Mutating a nanobody against a Nudix family protein

The target is a Nudix family protein from Bacillales: MEPNYDRAFGVYGICMRDNKMLVIRKNRGPYIHRFDLPGGQLEHGETLTNAMKREFSEETGFEINIVSQAGTTDFQYPCKWKEFTHVHHIAVFYYVDIAGGELLSNPVQFEGQDSLEALWIAPQDLNINNASPLVLKAVESLSLLSWPYESQIYDDWELKTSEQ

The starting nanobody, numbered sequentially along its chain, is: QVQLVESGGGLVQAGGSLRLSCAASGRTDSIGRMAWFRRAPGKEREFVAAIILVWDLTYYTDSVKGRFTISRDHAKNTVSLQMNSLRPEDTAVYYCAADDRIFNLGGDFDSWGQGTRVTVSA

Predicted complex (target, then binder):
């Protein structure tokens, strides 16, 4: 049977402060119970940079300046749902800085709505067991001091059942 | 263009300290990173320390970790290298470098200072 890819596309922000990376905790999707980068899909008609600012504000409470585009890469992994056998996640990364706002932590919960927790994590505490491929790519870029543009293909993918 | 001027070099005894400064002028609003490199007599230029200005994120070569500290003065576009517990092998010409990138330390920097000499006597 031929692989059937669920293609996802989004914009994601890399932000550092006091040697920690700003991340969000996922409550749904293939990265459930992992740390991920603030970001997400574009709305209809939305530009990349507007999406980046919107997603960052919604998920972290911060207003940002976009410093530069870090790079683009993609991730593929087996993940069965509906008619799909795999995910193909294409991501544009931005280096960003905080211009204002306050960290959105433990927001008021709506019934039927998920809330994302945003927090600062030291890069050495981020790994394959607790983070999305996007976070790992961002950490790798900080360690290499260059953008590691190569695609990452996983032979398997573990959907986490609890936070690590 | 960015112009870089180092200062603070000199002669110091082993175990002593020096503070180097690098003043940037010109198109300083475009600087993404600044770094210190050094070249010892008979050796190739080597990376010492870098700072990513937007986040004050710092990096050091292994031989200077715990002894050297890179920092910047946000108001003056000045980057400093505090060098403590100096050793004779730290003797070199120290160069300040800058460019508009945030990362890619493996690539060459666009702007370089003329260097400042540090001599550490036994």
């Amino acid at each position: 049977m031929e692989p059937n890819y669920d293609r996802a596309f989004g914009v994601y922000g890399i932000c550092m402060r006091d040697n920690k990376m700003l991340v969000i905790r996922k409550n749904r999707g293939p990265y459930i119970h992992r740390f991920d980068l603030p970001g997400g899909q574009l709305e209809h008609g939305e530009t990349l940079t507007n999406a980046m600012k919107r997603e960052f504000s919604e998920e972290t409470g911060f207003e940002i300046n976009i410093v530069s585009q870090a790079g683009t890469t993609d991730f593929q992994y087996p993940c069965k749902w509906k008619e799909f056998t795999h995910v193909h996640h294409i991501a544009v990364f931005y280096y960003v800085d905080i211009a204002g706002g306050e960290l959105l932590s433990n927001p008021v919960q709506f019934e039927g709505q998920d809330s994302l927790e945003a927090l600062w994590i030291a890069p050495q505490d981020l790994n394959i067991n607790n983070a999305s491929p996007l976070v790992l790519k961002a950490v790798e870029s900080l360690s290499l001091l260059s953008w590691p543009y190569e695609s990452q293909i996983y032979d398997d993918w573990e959907l986490k059942t609890s936070e690590q | 263009q960015v112009q870089l001027v180092e200062s603070g070099g000199g002669l110091v005894q082993a175990g002593g300290s020096l503070r180097l400064s690098c003043a940037a002028s010109g198109r300083t609003d475009s600087i993404g990173r600044m770094a210190w490199f050094r070249r010892a007599p008979g050796k190739e230029r080597e990376f010492v320390a870098a700072i990513i200005l937007v986040w004050d994120l710092t990096y050091y070569t292994d031989s200077v970790k715990g002894r050297f500290t890179i920092s910047r003065d946000h108001a003056k576009n000045t980057v400093s290298l505090q060098m403590n517990s100096l050793r004779p092998e730290d003797t070199a010409v120290y160069y300040c470098a800058a460019d508009d990138r945030i990362f890619n330390l493996g690539g060459d920097f666009d702007s370089w200072g003329q260097g400042t000499r540090v001599t550490v006597s036994a």

The structures and binding effects described here, however reasonable they seem, are computed rather than measured.

1. What happens if the nanobody's CDR3 loop takes Ile102 to Val and Phe103 to Leu? Prediction: the pair is beneficial and gives the new working design. Val102 keeps the contact with target Val67 and adds Tyr95. Leu103 retains target Tyr95 but gives up the ring's contacts with Leu142 and Leu145. Smaller hydrophobic side chains may fit better here, though neither mutation can be credited alone.

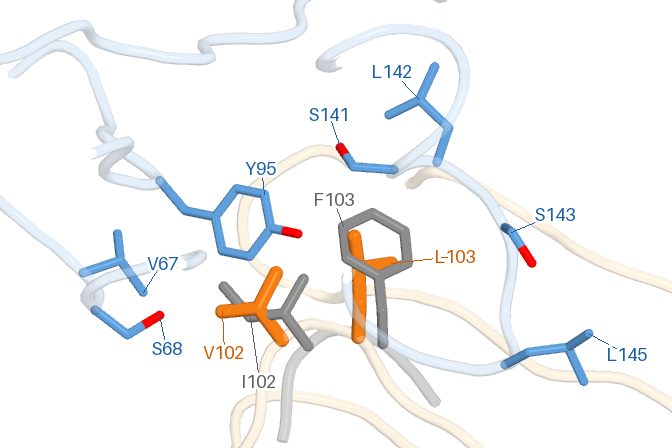
Ile102 to Val and Phe103 to Leu, with old side chains gray, new ones orange, and target residues including Val67, Tyr95 and Leu145 blue. Throughout, dashed lines are the polar contacts of just the one model drawn; the description keeps to bonds found in a majority of the models.

2. How about Arg33 to Asn in CDR1, with Val54 to Ile in CDR2? Prediction: this is beneficial, and both are kept. Position 54 shifts from target Asp97 to Val67, plausibly a better partner for a hydrocarbon, while position 33 has no lasting contact either way. Binder Leu57, Tyr59 and Leu103 gain target Asn19, Leu145 and Ser141, respectively; binder Val102 and Asn104 lose target Val67 and Ser146.

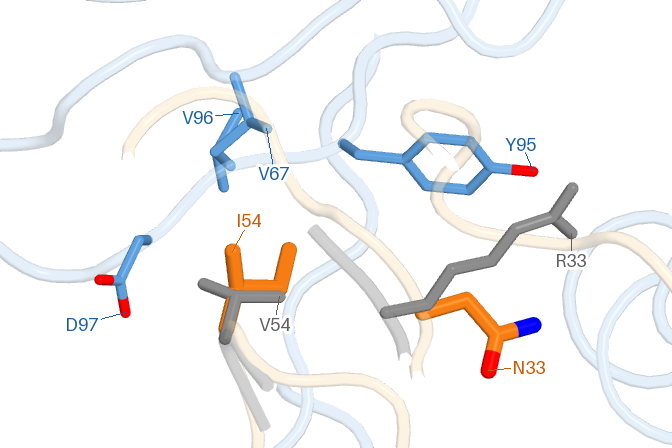
Arg33 to Asn and Val54 to Ile, with target Val67 and Asp97.

3. What follows from Ile52 to Leu and Tyr59 to Arg, both in CDR2? Prediction: the effect is strongly deleterious, so the working design stands. Ile52 only grazes target Leu145, but Tyr59 lies against target Leu142 and Leu145 and hydrogen-bonds to the Leu142 backbone. The mutant cannot be placed reliably; trading that ring for a charge beside leucines is a likely cause.

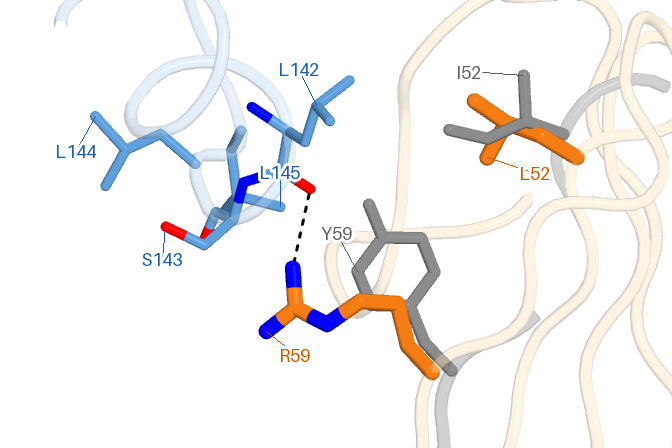
Ile52 to Leu and Tyr59 to Arg, with target Leu142 and Leu145.

4. What does Leu103 to Lys do in CDR3? Prediction: it is deleterious, and leucine stays. By now Leu103 nestles among target Tyr95, Ser141, Leu142, Leu145 and Ser146. Lysine hydrogen-bonds to the target backbone at Ser141, Leu144 and Leu145 but packs only against Leu142, and binder Asn104 loses its backbone hydrogen bond to Leu145. The new bonds apparently do not repay those losses.

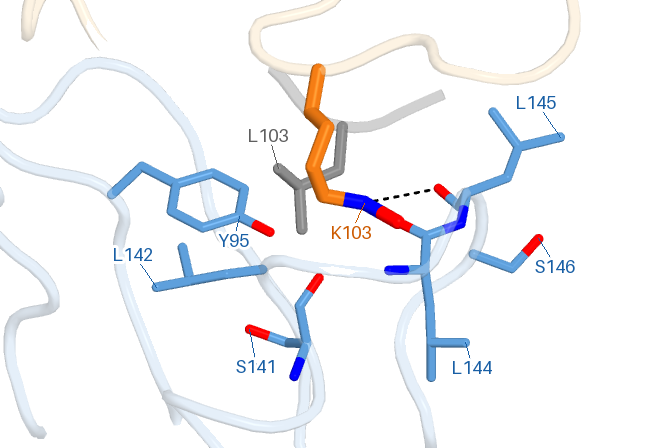
Leu103 to Lys, with target Tyr95, Ser141, Leu144 and Leu145.

5. And next door, Asn104 to Ala? Prediction: a beneficial mutation, which joins the working design. Both residues make the same backbone-to-backbone hydrogen bond with target Leu145, a bond that needs no amide side chain. The contacts do not explain the gain.

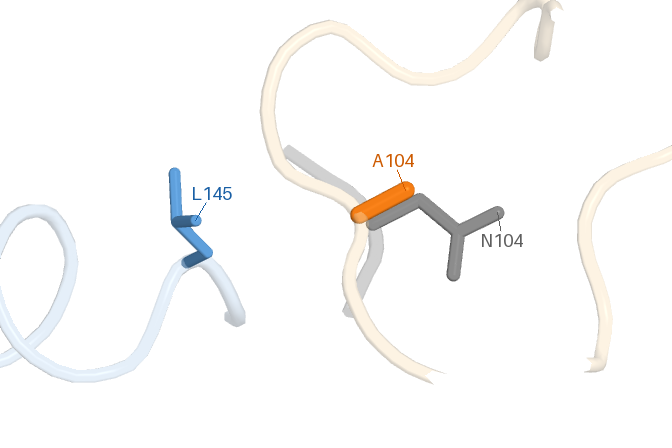
Asn104 to Ala, with target Leu145.

6. How does CDR2 respond to Trp55 to Val? Prediction: the mutation is strongly deleterious and is dropped. Trp55 spreads across Ile14, Cys15, Met16 and Tyr95 on the target's strands and hydrogen-bonds to the Val96 backbone. With valine, no dependable binding arrangement emerges, probably because it can neither cover that surface nor donate a side-chain hydrogen bond.

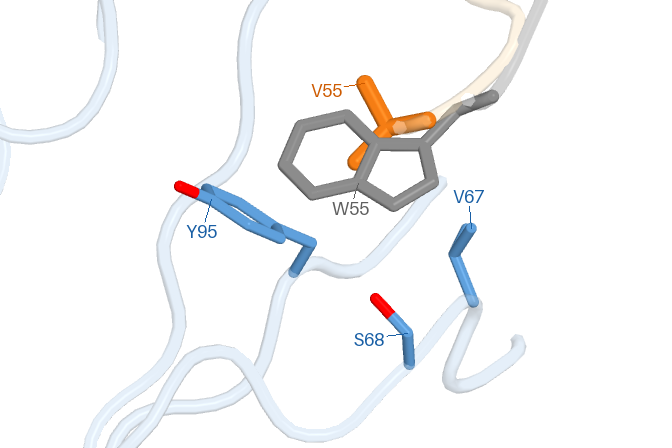
Trp55 to Val, with the old binder laid onto the new pose, and target Val67, Ser68 and Tyr95.

7. What about Trp55 to Tyr, together with Thr58 to Gln in the same loop? Prediction: these are strongly deleterious, and neither is kept. The modelled complex is too uncertain to read. Since Thr58 merely brushes target Asn19, suspicion falls on position 55, where tyrosine may not reproduce the indole's breadth or hydrogen-bond geometry.

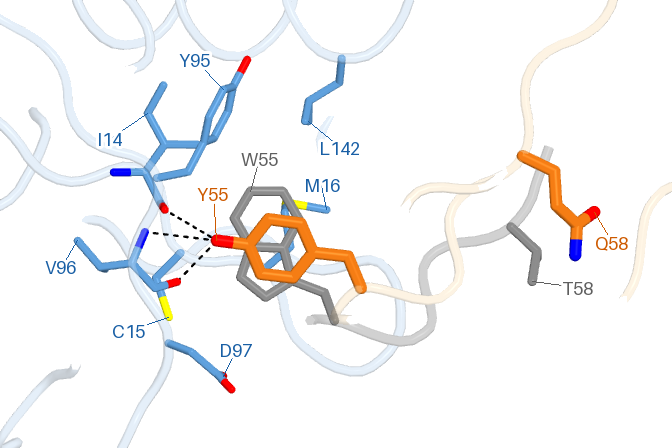
Trp55 to Tyr and Thr58 to Gln, with target Ile14, Met16, Tyr95 and Val96.

8. Where do Leu57 to Ile and Tyr59 to Trp, also in CDR2, lead? Prediction: the outcome is strongly deleterious, leaving the working design unchanged. Yet Ile57 still meets target Met16 and Asn19, and Trp59 keeps the hydrogen bond to target Leu142 and the packing against Leu142 and Leu145. The contacts offer no explanation, so keeping the same partners is no guarantee.

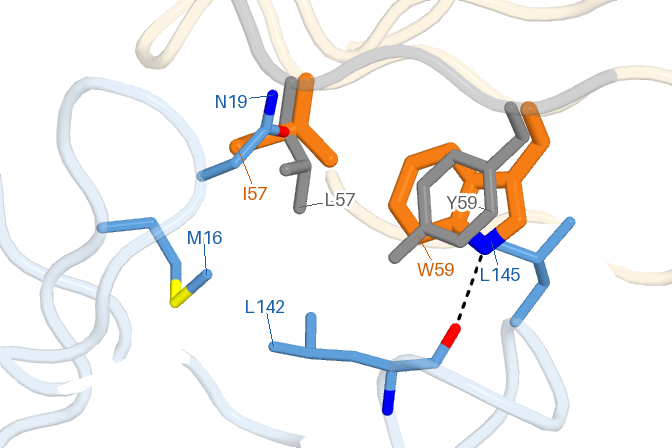
Leu57 to Ile and Tyr59 to Trp, with target Met16, Asn19, Leu142 and Leu145.

9. What if Ile54 to Leu in CDR2 accompanies Val102 to Tyr in CDR3? Prediction: the combination is strongly deleterious and is set aside. Ile54 rests on target Val67 and Val102 on target Tyr95, whereas their replacements have no trustworthy placement. The bulky tyrosine may crowd the interface, although altered branching at 54 could also matter.

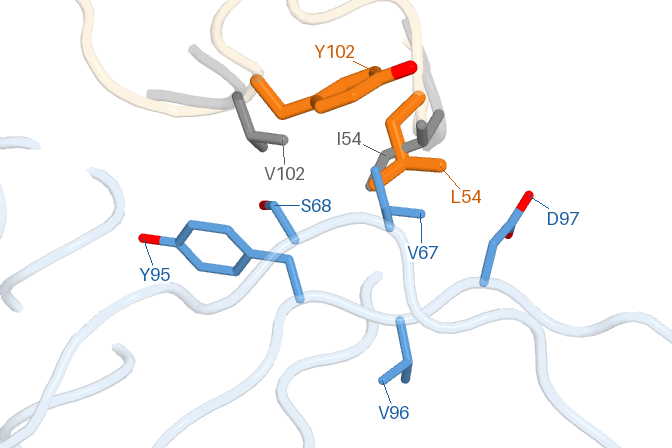
Ile54 to Leu and Val102 to Tyr, with target Val67 and Tyr95.

10. How do Trp55 to Phe and Tyr59 to Ile fare in CDR2? Prediction: they are strongly deleterious, and both are discarded. The nanobody finds no convincing position on the target. Both new side chains are hydrophobic, but they cannot donate the old hydrogen bonds to target Val96 and Leu142, which may contribute.

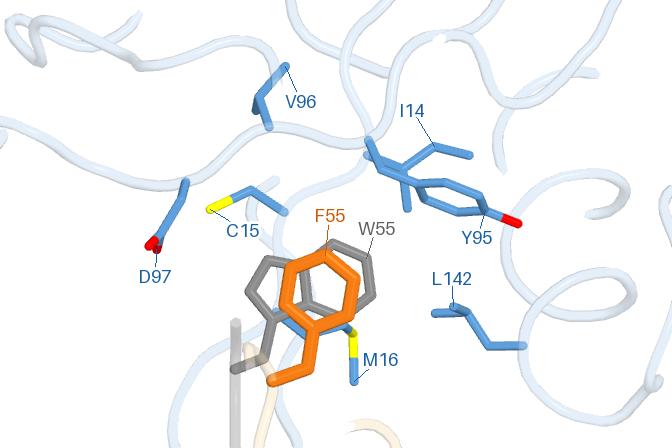
Trp55 to Phe, with target Ile14, Met16, Tyr95 and Val96.

11. What if Trp55 to Phe comes instead with Val102 to Leu in CDR3? Prediction: this too is strongly deleterious and is not retained. Both original residues contact target Tyr95; the new contacts cannot be assigned with confidence. Every round that replaces Trp55 ends this way, which points to the lost tryptophan without clearing Leu102.

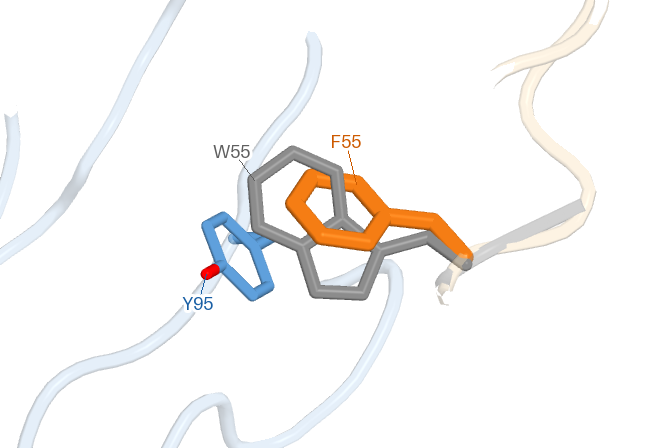
Trp55 to Phe, with the old binder laid onto the new pose, and target Tyr95.

12. What comes of Tyr59 to Ile in CDR2 with Leu103 to Val in CDR3? Prediction: a deleterious result, so the working design holds. Ile59 loses the hydrogen bond and only skims target Leu142 and Leu145, while Val103 no longer reaches target Ser141 or Leu142. Binder Ala104 and Leu105 lose their hold on target Leu145. New contacts from binder Phe47 to Leu145 and Leu105 to target Ser146 seem insufficient compensation.

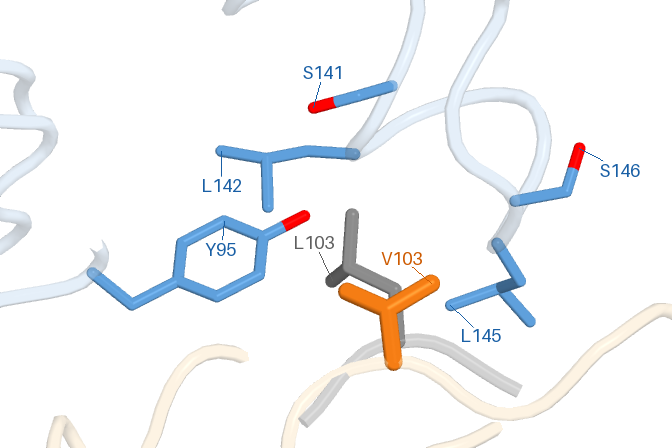
Leu103 to Val, with target Tyr95, Ser141, Leu142 and Leu145.

13. And Leu103 to Val with its CDR3 neighbor, Ala104 to Ser? Prediction: the pair is deleterious and is left behind. Val103 keeps only target Tyr95, Ser104 loses the backbone hydrogen bond to target Leu145, and binder Leu105 slides from Leu145 to target Ser146. That bond disappears in each round that replaces Leu103, suggesting that leucine helps position the loop.

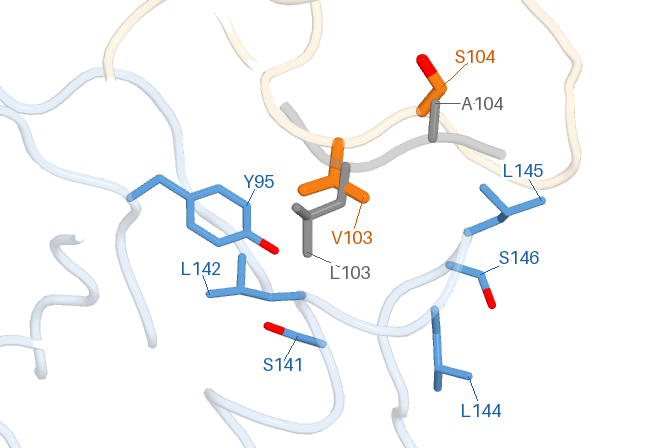
Leu103 to Val and Ala104 to Ser, with target Tyr95, Leu145 and Ser146.

14. What is the effect of Gly32 to His in CDR1 and Leu105 to Lys in CDR3? Prediction: together they are beneficial, and both carry forward. His32 reaches target Val67, where glycine has no stable contact. Lys105 trades packing against target Leu145 for glancing contact with Leu144, Leu145 and Ser146. The added CDR1 contact may outweigh that loss, but the effects are not separated.

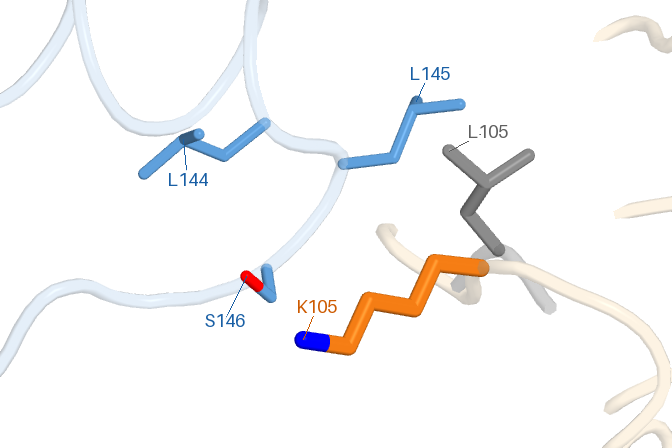
Leu105 to Lys, with target Leu144, Leu145 and Ser146.

15. How does CDR3 take Gly106 to Pro? Prediction: the mutation is neutral, and glycine remains. Gly106 makes no persistent contact, and proline scarcely reaches target Leu145. Restricting the backbone here appears to bring little gain or cost.

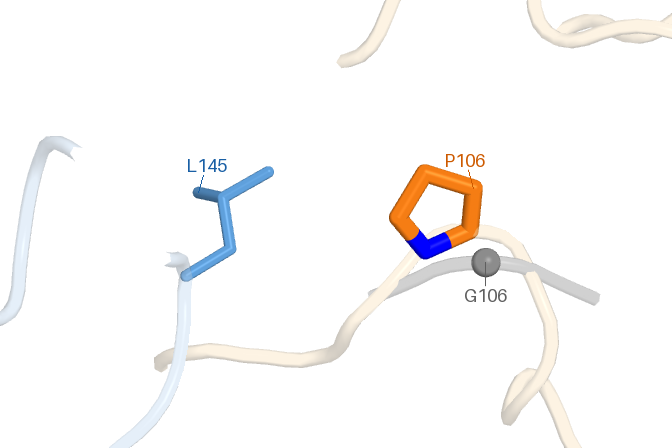
Gly106 to Pro, with target Leu145.

The best design comes from round 14. It has a confidently modelled interface and is predicted to be far better than the start. It carries His32, Asn33, Ile54, Val102, Leu103, Ala104 and Lys105: QVQLVESGGGLVQAGGSLRLSCAASGRTDSIHNMAWFRRAPGKEREFVAAIILIWDLTYYTDSVKGRFTISRDHAKNTVSLQMNSLRPEDTAVYYCAADDRVLAKGGDFDSWGQGTRVTVSA

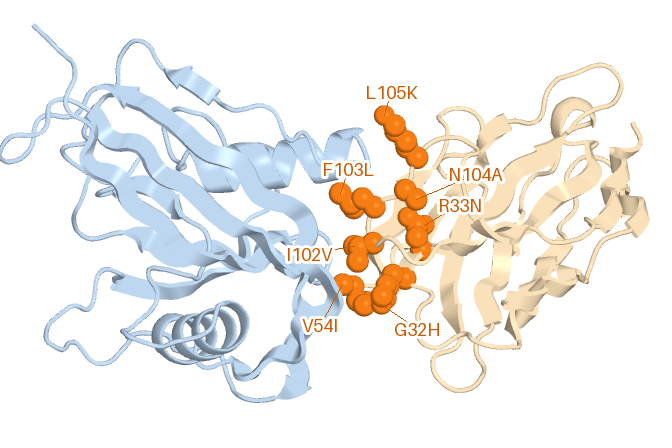
The final complex, with the target pale blue, the binder pale orange, and side chains that differ from the start as orange spheres.

What, then, does this target want? The predictions favor closely fitted hydrophobic side chains, supported by hydrogen bonds to the target's backbone. In the binder's CDR2, that means Trp55 covering the strands and bonding to target Val96, Tyr59 bonding to target Leu142, and aliphatic Ile54 and Leu57 alongside. In CDR3, they favor compact Val102 against target Tyr95, Leu103 spanning from Tyr95 to the helix, and small Ala104 with its backbone bond to target Leu145. Binder His32 adds contact with target Val67, while polar Lys105 is accepted at the edge. The predictions argue against replacing Trp55 or putting lysine at 103 and, on evidence from paired mutations only, against replacing Tyr59, shortening Leu103 or enlarging Val102.